# Minibinder mutations along an edge strand of inorganic diphosphatase

An arginine on a strand of inorganic diphosphatase stood out at this site: the starting 64-residue minibinder both paired with its backbone and formed a salt bridge to its side chain. All structures and effects on binding described here were computed, not measured.

Target sequence: MATHATHITQGQQFFTNLDQIYADSSLVVDRAKDTKHPRIPQAVYPVDYGYLEGTTGGDGQPVDVFRGSAKNAGVVGVFLTADREKHDVEVKVLLDCTDEEIDQVRHLLKEVLKIGGLLVRRDHSLL

Starting binder: KKTMTISQDGDMLTIVLTDEQGRRTIIEADLSDPEMRELNRNMALSIARAMIGDLDDTEIIVLQ

Predicted structure:
């Protein structure tokens, strides 16, 4: 029942499916906000970081998640990262993130971890 | 009719994909790092193309 290609974009279908994946999985936070990255000590997590247990990402491991403080905002977007040194492409879900928290994650990925990322976010309430 | 609007403000490239109901998916690429600029631009365009779907019903709008 999910496909009406003439009425929605593939991007909107992607987020609809991701909402269902999140609803059907369990978030495990393994790096709390304000803790240091395990390999790069100057890198401090601006929000909780973890994964969706029961999912499979691009490397065979569960899908990574940044979880912010905007309670009940849900999946607001993703970062798409391509790390040439690791030969790794990942989707990192942005869960419950404010716009400021998204900017903080972008800074972590770009300026501290030097892997950058492409932000794809969904249209949320047009307040 | 779907639209793809491409704009840049400073070093931020933004591509907005709008469906026939006006729902939007927003792709943002930071072009400030000259070593990553072309990679980030190309990824954003490729993802936008994949996420909009069929271009036959898509108006592409490039803003200055």
């Amino acid at each position: 029942m999910a496909t009406h290609a003439t009425h929605i974009t593939q991007g909107q279908q992607f987020f609809t499916n991701l909402d269902q994946i999140y609803a059907d999985s369990s978030l495990v936070v393994d790096r709390a906000k304000d803790t240091k990255h395990p390999r790069i000590p100057q890198a401090v997590y601006p929000v909780d970081y973890g994964y969706l247990e029961g999912t499979t990402g691009g490397d065979g491991q569960p899908v990574d998640v940044f979880r912010g403080s905007a309670k009940n905002a849900g999946v607001v977007g993703v970062f798409l990262t391509a790390d040439r040194e690791k030969h790794d492409v990942e989707v990192k879900v942005l869960l419950d993130c404010t716009d400021e928290e998204i900017d903080q994650v972008r800074h972590l990925l770009k300026e501290v971890l030097k892997i950058g990322g492409l932000l794809v976010r969904r249209d949320h309430s047009l307040l | 009719k779907k639209t793809m609007t491409i704009s840049q403000d400073g070093d931020m490239l933004t591509i907005v994909l709008t469906d026939e109901q006006g729902r939007r998916t927003i792709i943002e690429a930071d072009l400030s790092d000259p070593e990553m600029r072309e990679l980030n631009r190309n990824m954003a365009l490729s993802i936008a193309r994949a996420m909009i779907g069929d271009l036959d019903d898509t108006e592409i709008i490039v803003l200055q």

The binder's third strand ran along target Leu119, Arg121 and Asp123, while its helix covered target Leu118 and reached Gly11 and Phe14. Each mutant was compared with the parent, the best design up to that point. Residues belong to the binder unless marked as the target's.

## The paired strand and its surroundings

E20K reversed the charge of a loop residue with no steady target contact. The mutant ranked about the same. Lys20 found no lasting partner either, which probably explained the indifference.

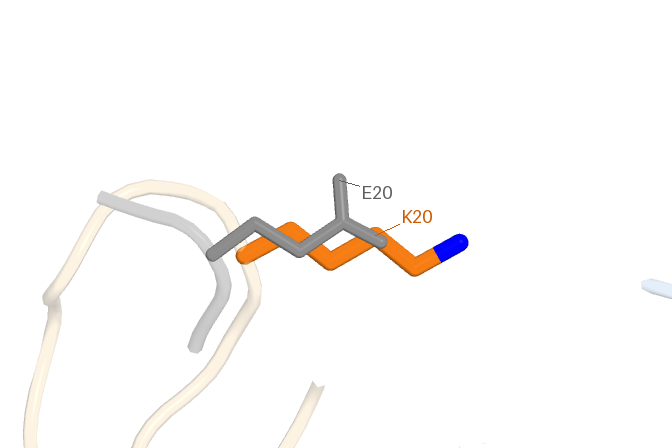
E20K, with no target residue near enough to draw; close-ups show old side chains in gray, new ones in orange and target residues in blue. Each close-up shows one of several predicted models, with close polar atoms joined by dashes; the description keeps to bonds found in a majority of the models.

M12F+E28R changed Met12, which grazed target Arg106, and Glu28, which formed salt bridges with target Arg106 and Arg121 and paired with target Leu119. The mutant ranked far worse and could not be placed confidently. An arginine facing arginines suggested repulsion, though Phe12 may have contributed.

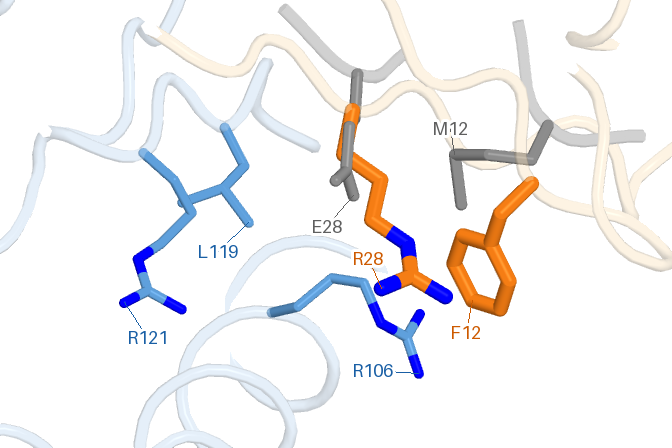
M12F+E28R with target Arg106, Leu119 and Arg121.

In D19G+I52P, Asp19 had lain against target Ile8 and hydrogen-bonded to target Gln12, while Ile52 had brushed target Thr9. By the model, binding became less likely. No reliable pose emerged; glycine in a strand and proline in a helix could each have unsettled the fold.

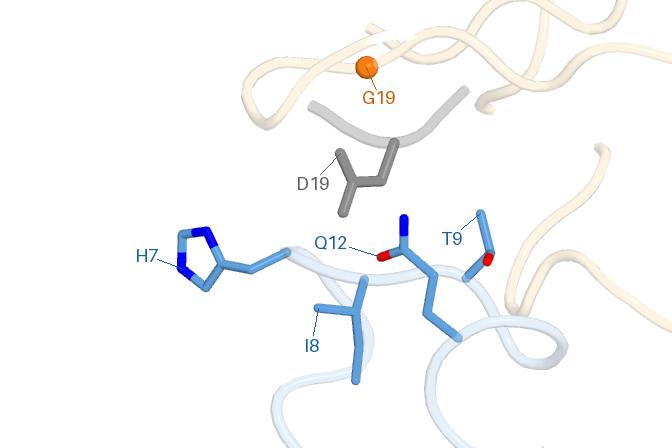
D19G, overlaid on the parent's pose, with target His7, Ile8, Thr9 and Gln12.

T25S+I26M altered Thr25, loosely near target Gln12, Phe15, Val120 and Arg121, and Ile26, which paired with and rested against that arginine. It ranked worse, and its placement was uncertain. Losing β-branched side chains, which favor strands, may have weakened the pairing.

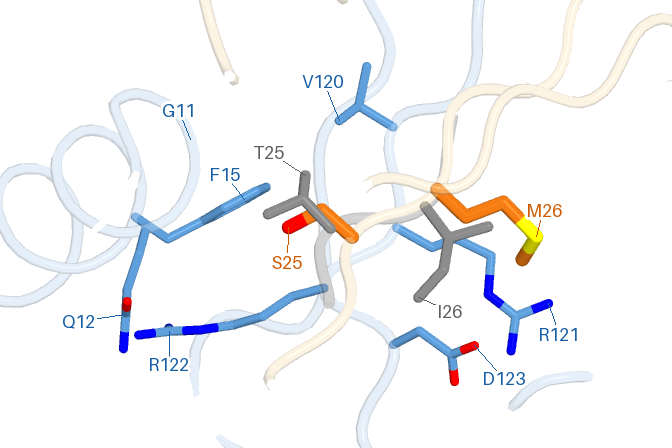
T25S+I26M with target Gly11, Gln12, Phe15 and Val120 to Asp123.

A44P+A50L replaced helix alanines that skimmed target Leu118 and Gln10, respectively. The modelled interface deteriorated. Pro44 packed against target Leu118, Leu50 stayed marginal, and Glu20 and Ile52 picked up target His7 and Thr9. These gains did not explain the result, but proline may have strained the helix.

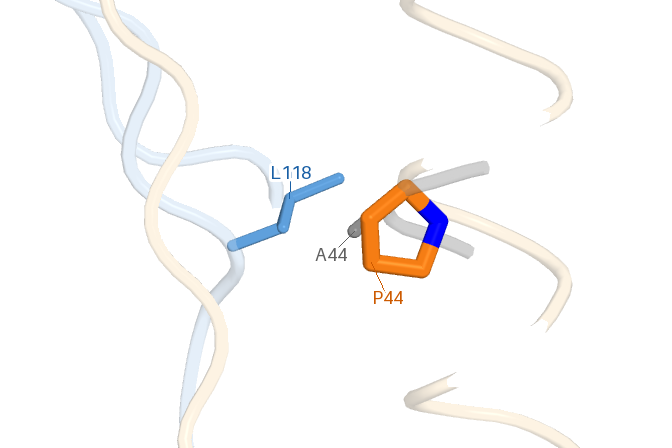
A44P with target Leu118.

I26K changed only the isoleucine lying on target Arg121. This mutant ranked worse. Lys26 kept the backbone pairing and packing, but Glu28 lost its salt bridge to that arginine, plausibly disturbed by the added positive charge or the more flexible side chain.

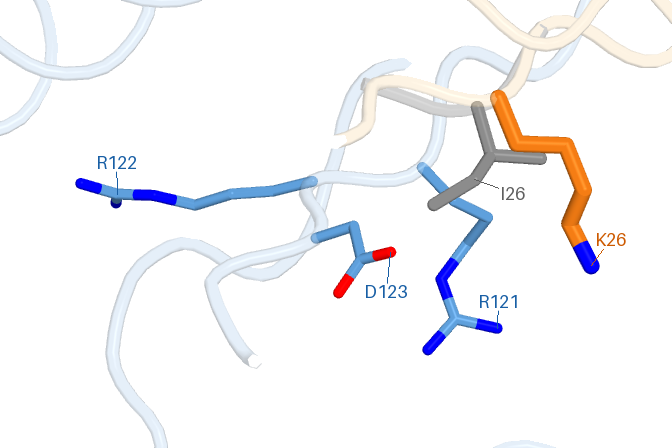
I26K with target Arg121, Arg122 and Asp123.

D19A+G53K removed the aspartate touching target Ile8 and Gln12, along with a loop glycine that had no stable contact. The model judged it less likely to bind and gave no trustworthy pose. Losing the aspartate's hydrogen bond or the glycine's backbone freedom could have been responsible.

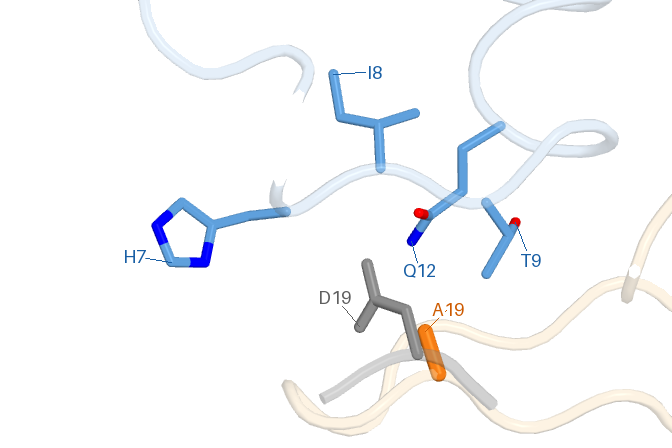
D19A with target His7, Ile8, Thr9 and Gln12.

## The helix face and the charged patch

K2R+N40Y replaced residues in faint contact, Lys2 with target Thr9 and Asn40 with target Leu118. The modelled interface improved greatly, and this became the parent. Arg2 packed on target Thr9 and hydrogen-bonded to the backbone of target Ile8. Tyr40 lay against target Ala82, Gly116 and Gly117, hydrogen-bonding to the glycines' backbone. Glycines leave room for a ring to approach closely, which probably helped, but either mutation could have driven the gain.

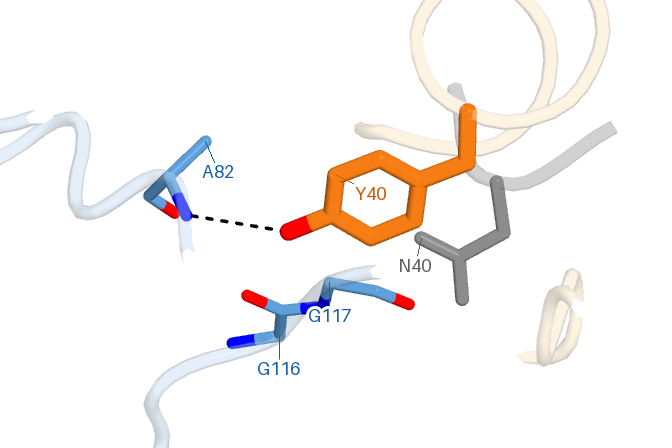
N40Y with target Ala82, Gly116 and Gly117.

E28L+D30Y removed the acids that bridged to target Arg106 and Arg121 (Glu28) and to target Lys110 (Asp30). It ranked far worse. Leu28 still paired with target Leu119 and Tyr30 leaned on target Arg106, but the salt bridges were gone. Packing apparently could not replace complementary charge here.

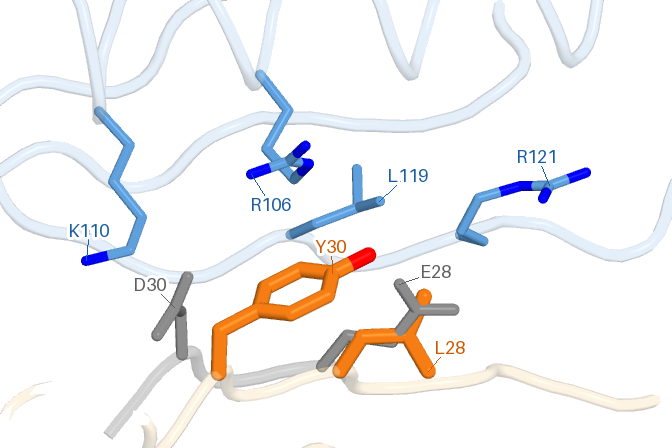
E28L+D30Y with target Arg106, Lys110, Leu119 and Arg121.

T5V+I47T changed Thr5, which had no regular target contact, and Ile47, which in this parent touched target Leu80. Binding became more likely by the model, and both mutations were kept. Thr47 packed on target Leu118 instead, while Val5 stayed off the interface. The smaller threonine may have seated the helix better, or valine may have steadied its own strand.

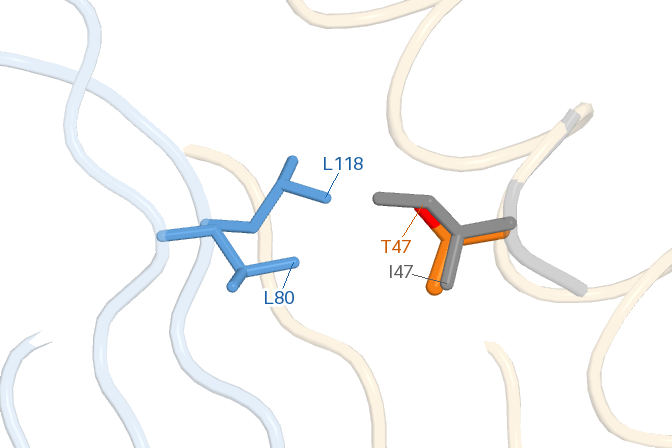
I47T with target Leu80 and Leu118.

## Around the target's helix at Gln12

R23G+I27V shortened Arg23, which rested on target Gln12, and Ile27, which rested on target Val120. The modelled interface deteriorated. Val27 held its contact, whereas Gly23 hardly reached the glutamine, making lost packing or a looser strand at position 23 the likelier cause.

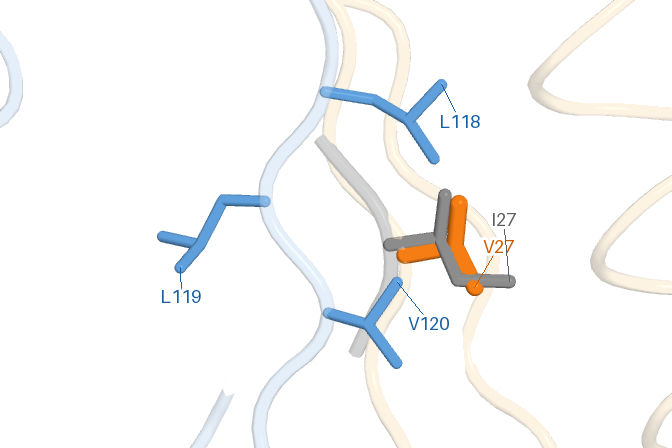
I27V with target Leu118, Leu119 and Val120.

I52V trimmed a helix residue at the fringe of target Thr9. The ranking was essentially unchanged, and the parent stayed. Val52 brushed target Gln10, and Arg2 lost its packing on target Thr9, suggesting that this contact mattered little.

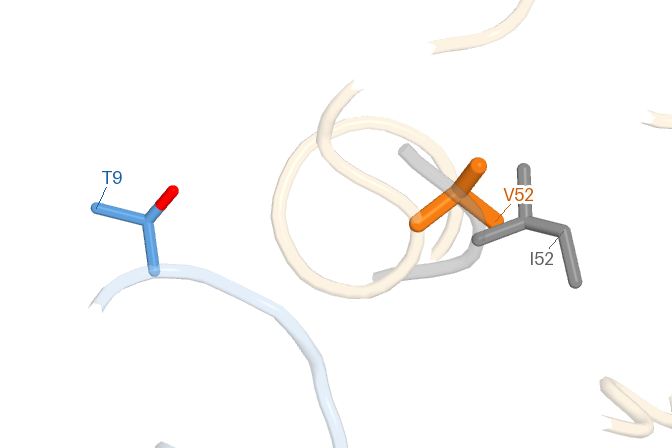
I52V with target Thr9.

D19L replaced an aspartate that by now only grazed target Thr9 and Gln12. The mutant ranked worse. Leu19 made no steady contact; Arg2 and Arg23 lost their packing, and Arg24 its salt bridge to target Asp123. New contacts from Arg24 to target Leu126, and from Met36 and Tyr40 to target Ala82, did not compensate. As the glycine and alanine mutants had also fallen short, Asp19 may have organized nearby side chains.

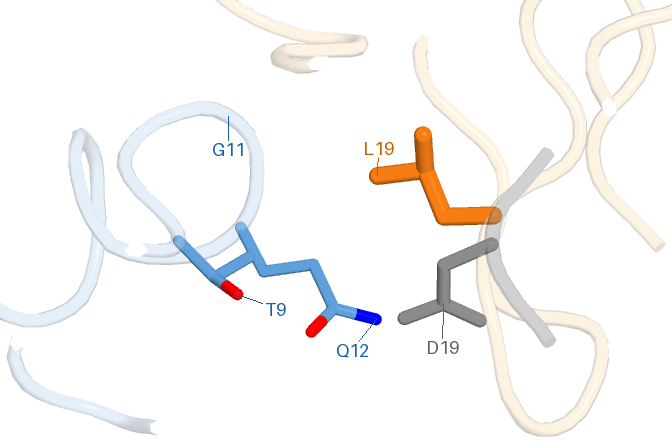
D19L with target Thr9, Gly11 and Gln12.

I26L+M51R changed the isoleucine on target Arg121 and a methionine that packed against target Gly11, Phe14 and Val120, with backbone hydrogen bonds to target Gln10 and Gly11. The model rated binding much less likely. Arg51 touched target Gly11 and Phe15 but lost those bonds and the other packing. Leu26 kept its pairing and reached target His124, yet the salt bridges from Arg24 to target Asp123 and Glu28 to target Arg121 disappeared. A charge probably suited the methionine's nonpolar niche poorly, though Leu26 may have shared the blame.

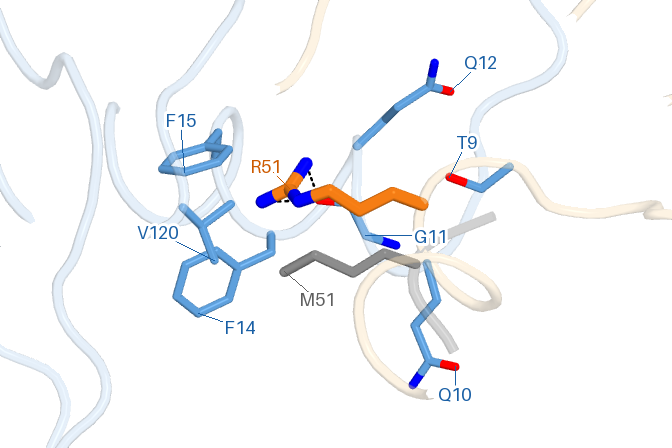
M51R with target Thr9 to Gln12, Phe14, Phe15 and Val120.

T25I replaced the threonine sitting loosely by target Gln12, Phe15, Val120 and Arg121. The modelled interface improved, making this the new parent. Ile25 packed against target Gly11, Gln12 and Phe15, apparently filling a gap with nonpolar bulk while retaining the branching that suits a strand.

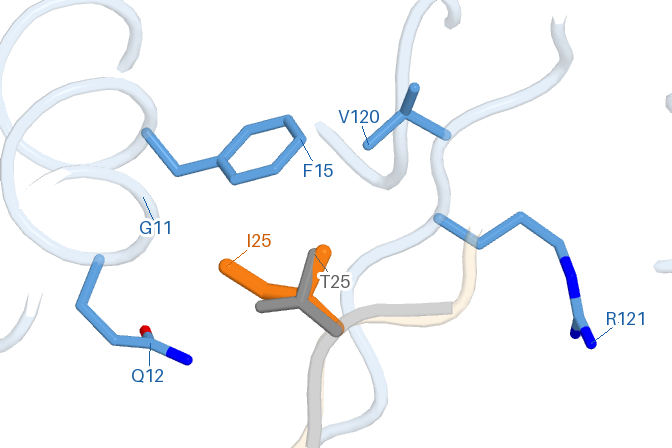
T25I with target Gly11, Gln12, Phe15, Val120 and Arg121.

## Near the target's Lys110 and glycine loop

Q21R+A29D changed Gln21, a loop residue without a steady partner, and Ala29, which lightly touched target Gly117 and Leu118. It ranked far worse. Arg21 reached target His7, and Asp29 packed on target Leu118 and bridged to target Lys110. However, Asp30 lost its own bridge to that lysine, Tyr40 left target Gly116, and Arg23 left target Gln12. The new acid probably just took over an existing partner while putting charge against a nonpolar surface.

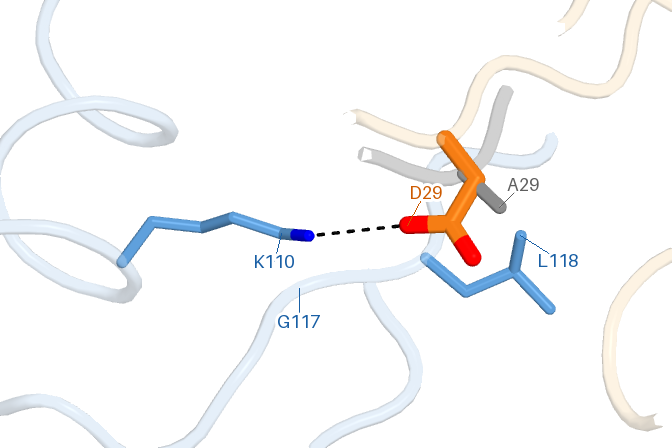
A29D with target Lys110, Gly117 and Leu118.

D30Q+A44F neutralized the aspartate bridged to target Lys110 and enlarged the alanine near target Leu118. The mutant was less likely to bind, by the model. Gln30 touched the lysine without a salt bridge. Phe44 packed on target Leu118, but Met43 lost that contact and Met51 lost target Val120, despite some new packing elsewhere. Lost charge and a crowded helix face were both plausible causes.

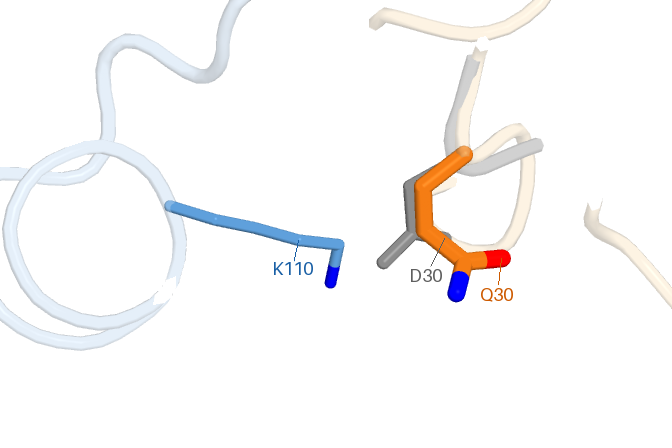
D30Q with target Lys110.

Y40K replaced the ring lying on target Gly116 and Gly117. The modelled interface deteriorated. Lys40 moved to target Ile115, packing there and hydrogen-bonding to its backbone, and Glu35 gained a salt bridge to target Lys114. Even so, a flexible chain seemed a poor substitute for a flat ring over the glycines.

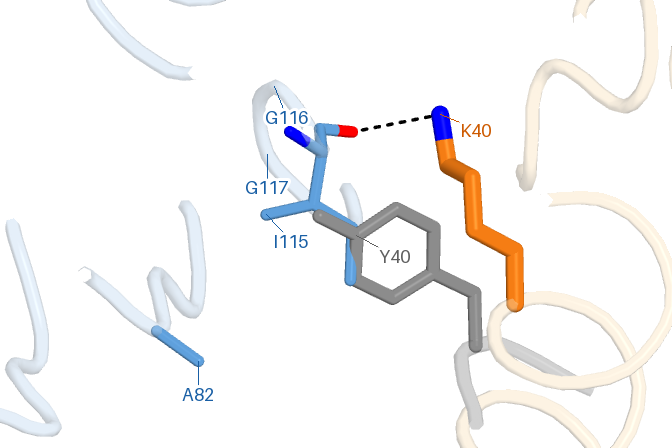
Y40K with target Ala82, Ile115, Gly116 and Gly117.

## What the site favors

The best design carried K2R+T5V+T25I+N40Y+I47T. It ranked far better than the start, with a confidently predicted interface.

Final binder: KRTMVISQDGDMLTIVLTDEQGRRIIIEADLSDPEMRELYRNMALSTARAMIGDLDDTEIIVLQ

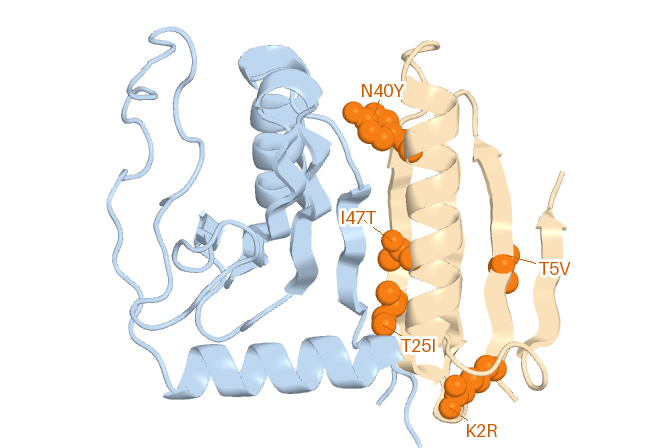
The final complex, with the target pale blue, the binder pale orange and side chains that differ from the start as orange spheres.

The predictions favored a strand paired through positions 24, 26 and 28 with target Asp123, Arg121 and Leu119. They favored matching charges along it: Arg24 for target Asp123, Glu28 for target Arg106 and Arg121, and Asp30 for target Lys110. Isoleucine suited position 25, against target Phe15, and position 26, on target Arg121. On the helix, they favored Tyr40 over the target's glycines, Met43 and Thr47 on target Leu118, and Met51 against target Phe14 and Val120. Asp19 and Arg23 appeared worth keeping, while positions 20 and 52 tolerated lysine and valine, respectively.

The predictions disfavored lysine at 26 or 40 and leucine at 19. Less certainly, because these came in paired mutations, they argued against losing the acids at 28 and 30, adding charge at 29 or 51, and putting proline in the helix or glycine in the strands.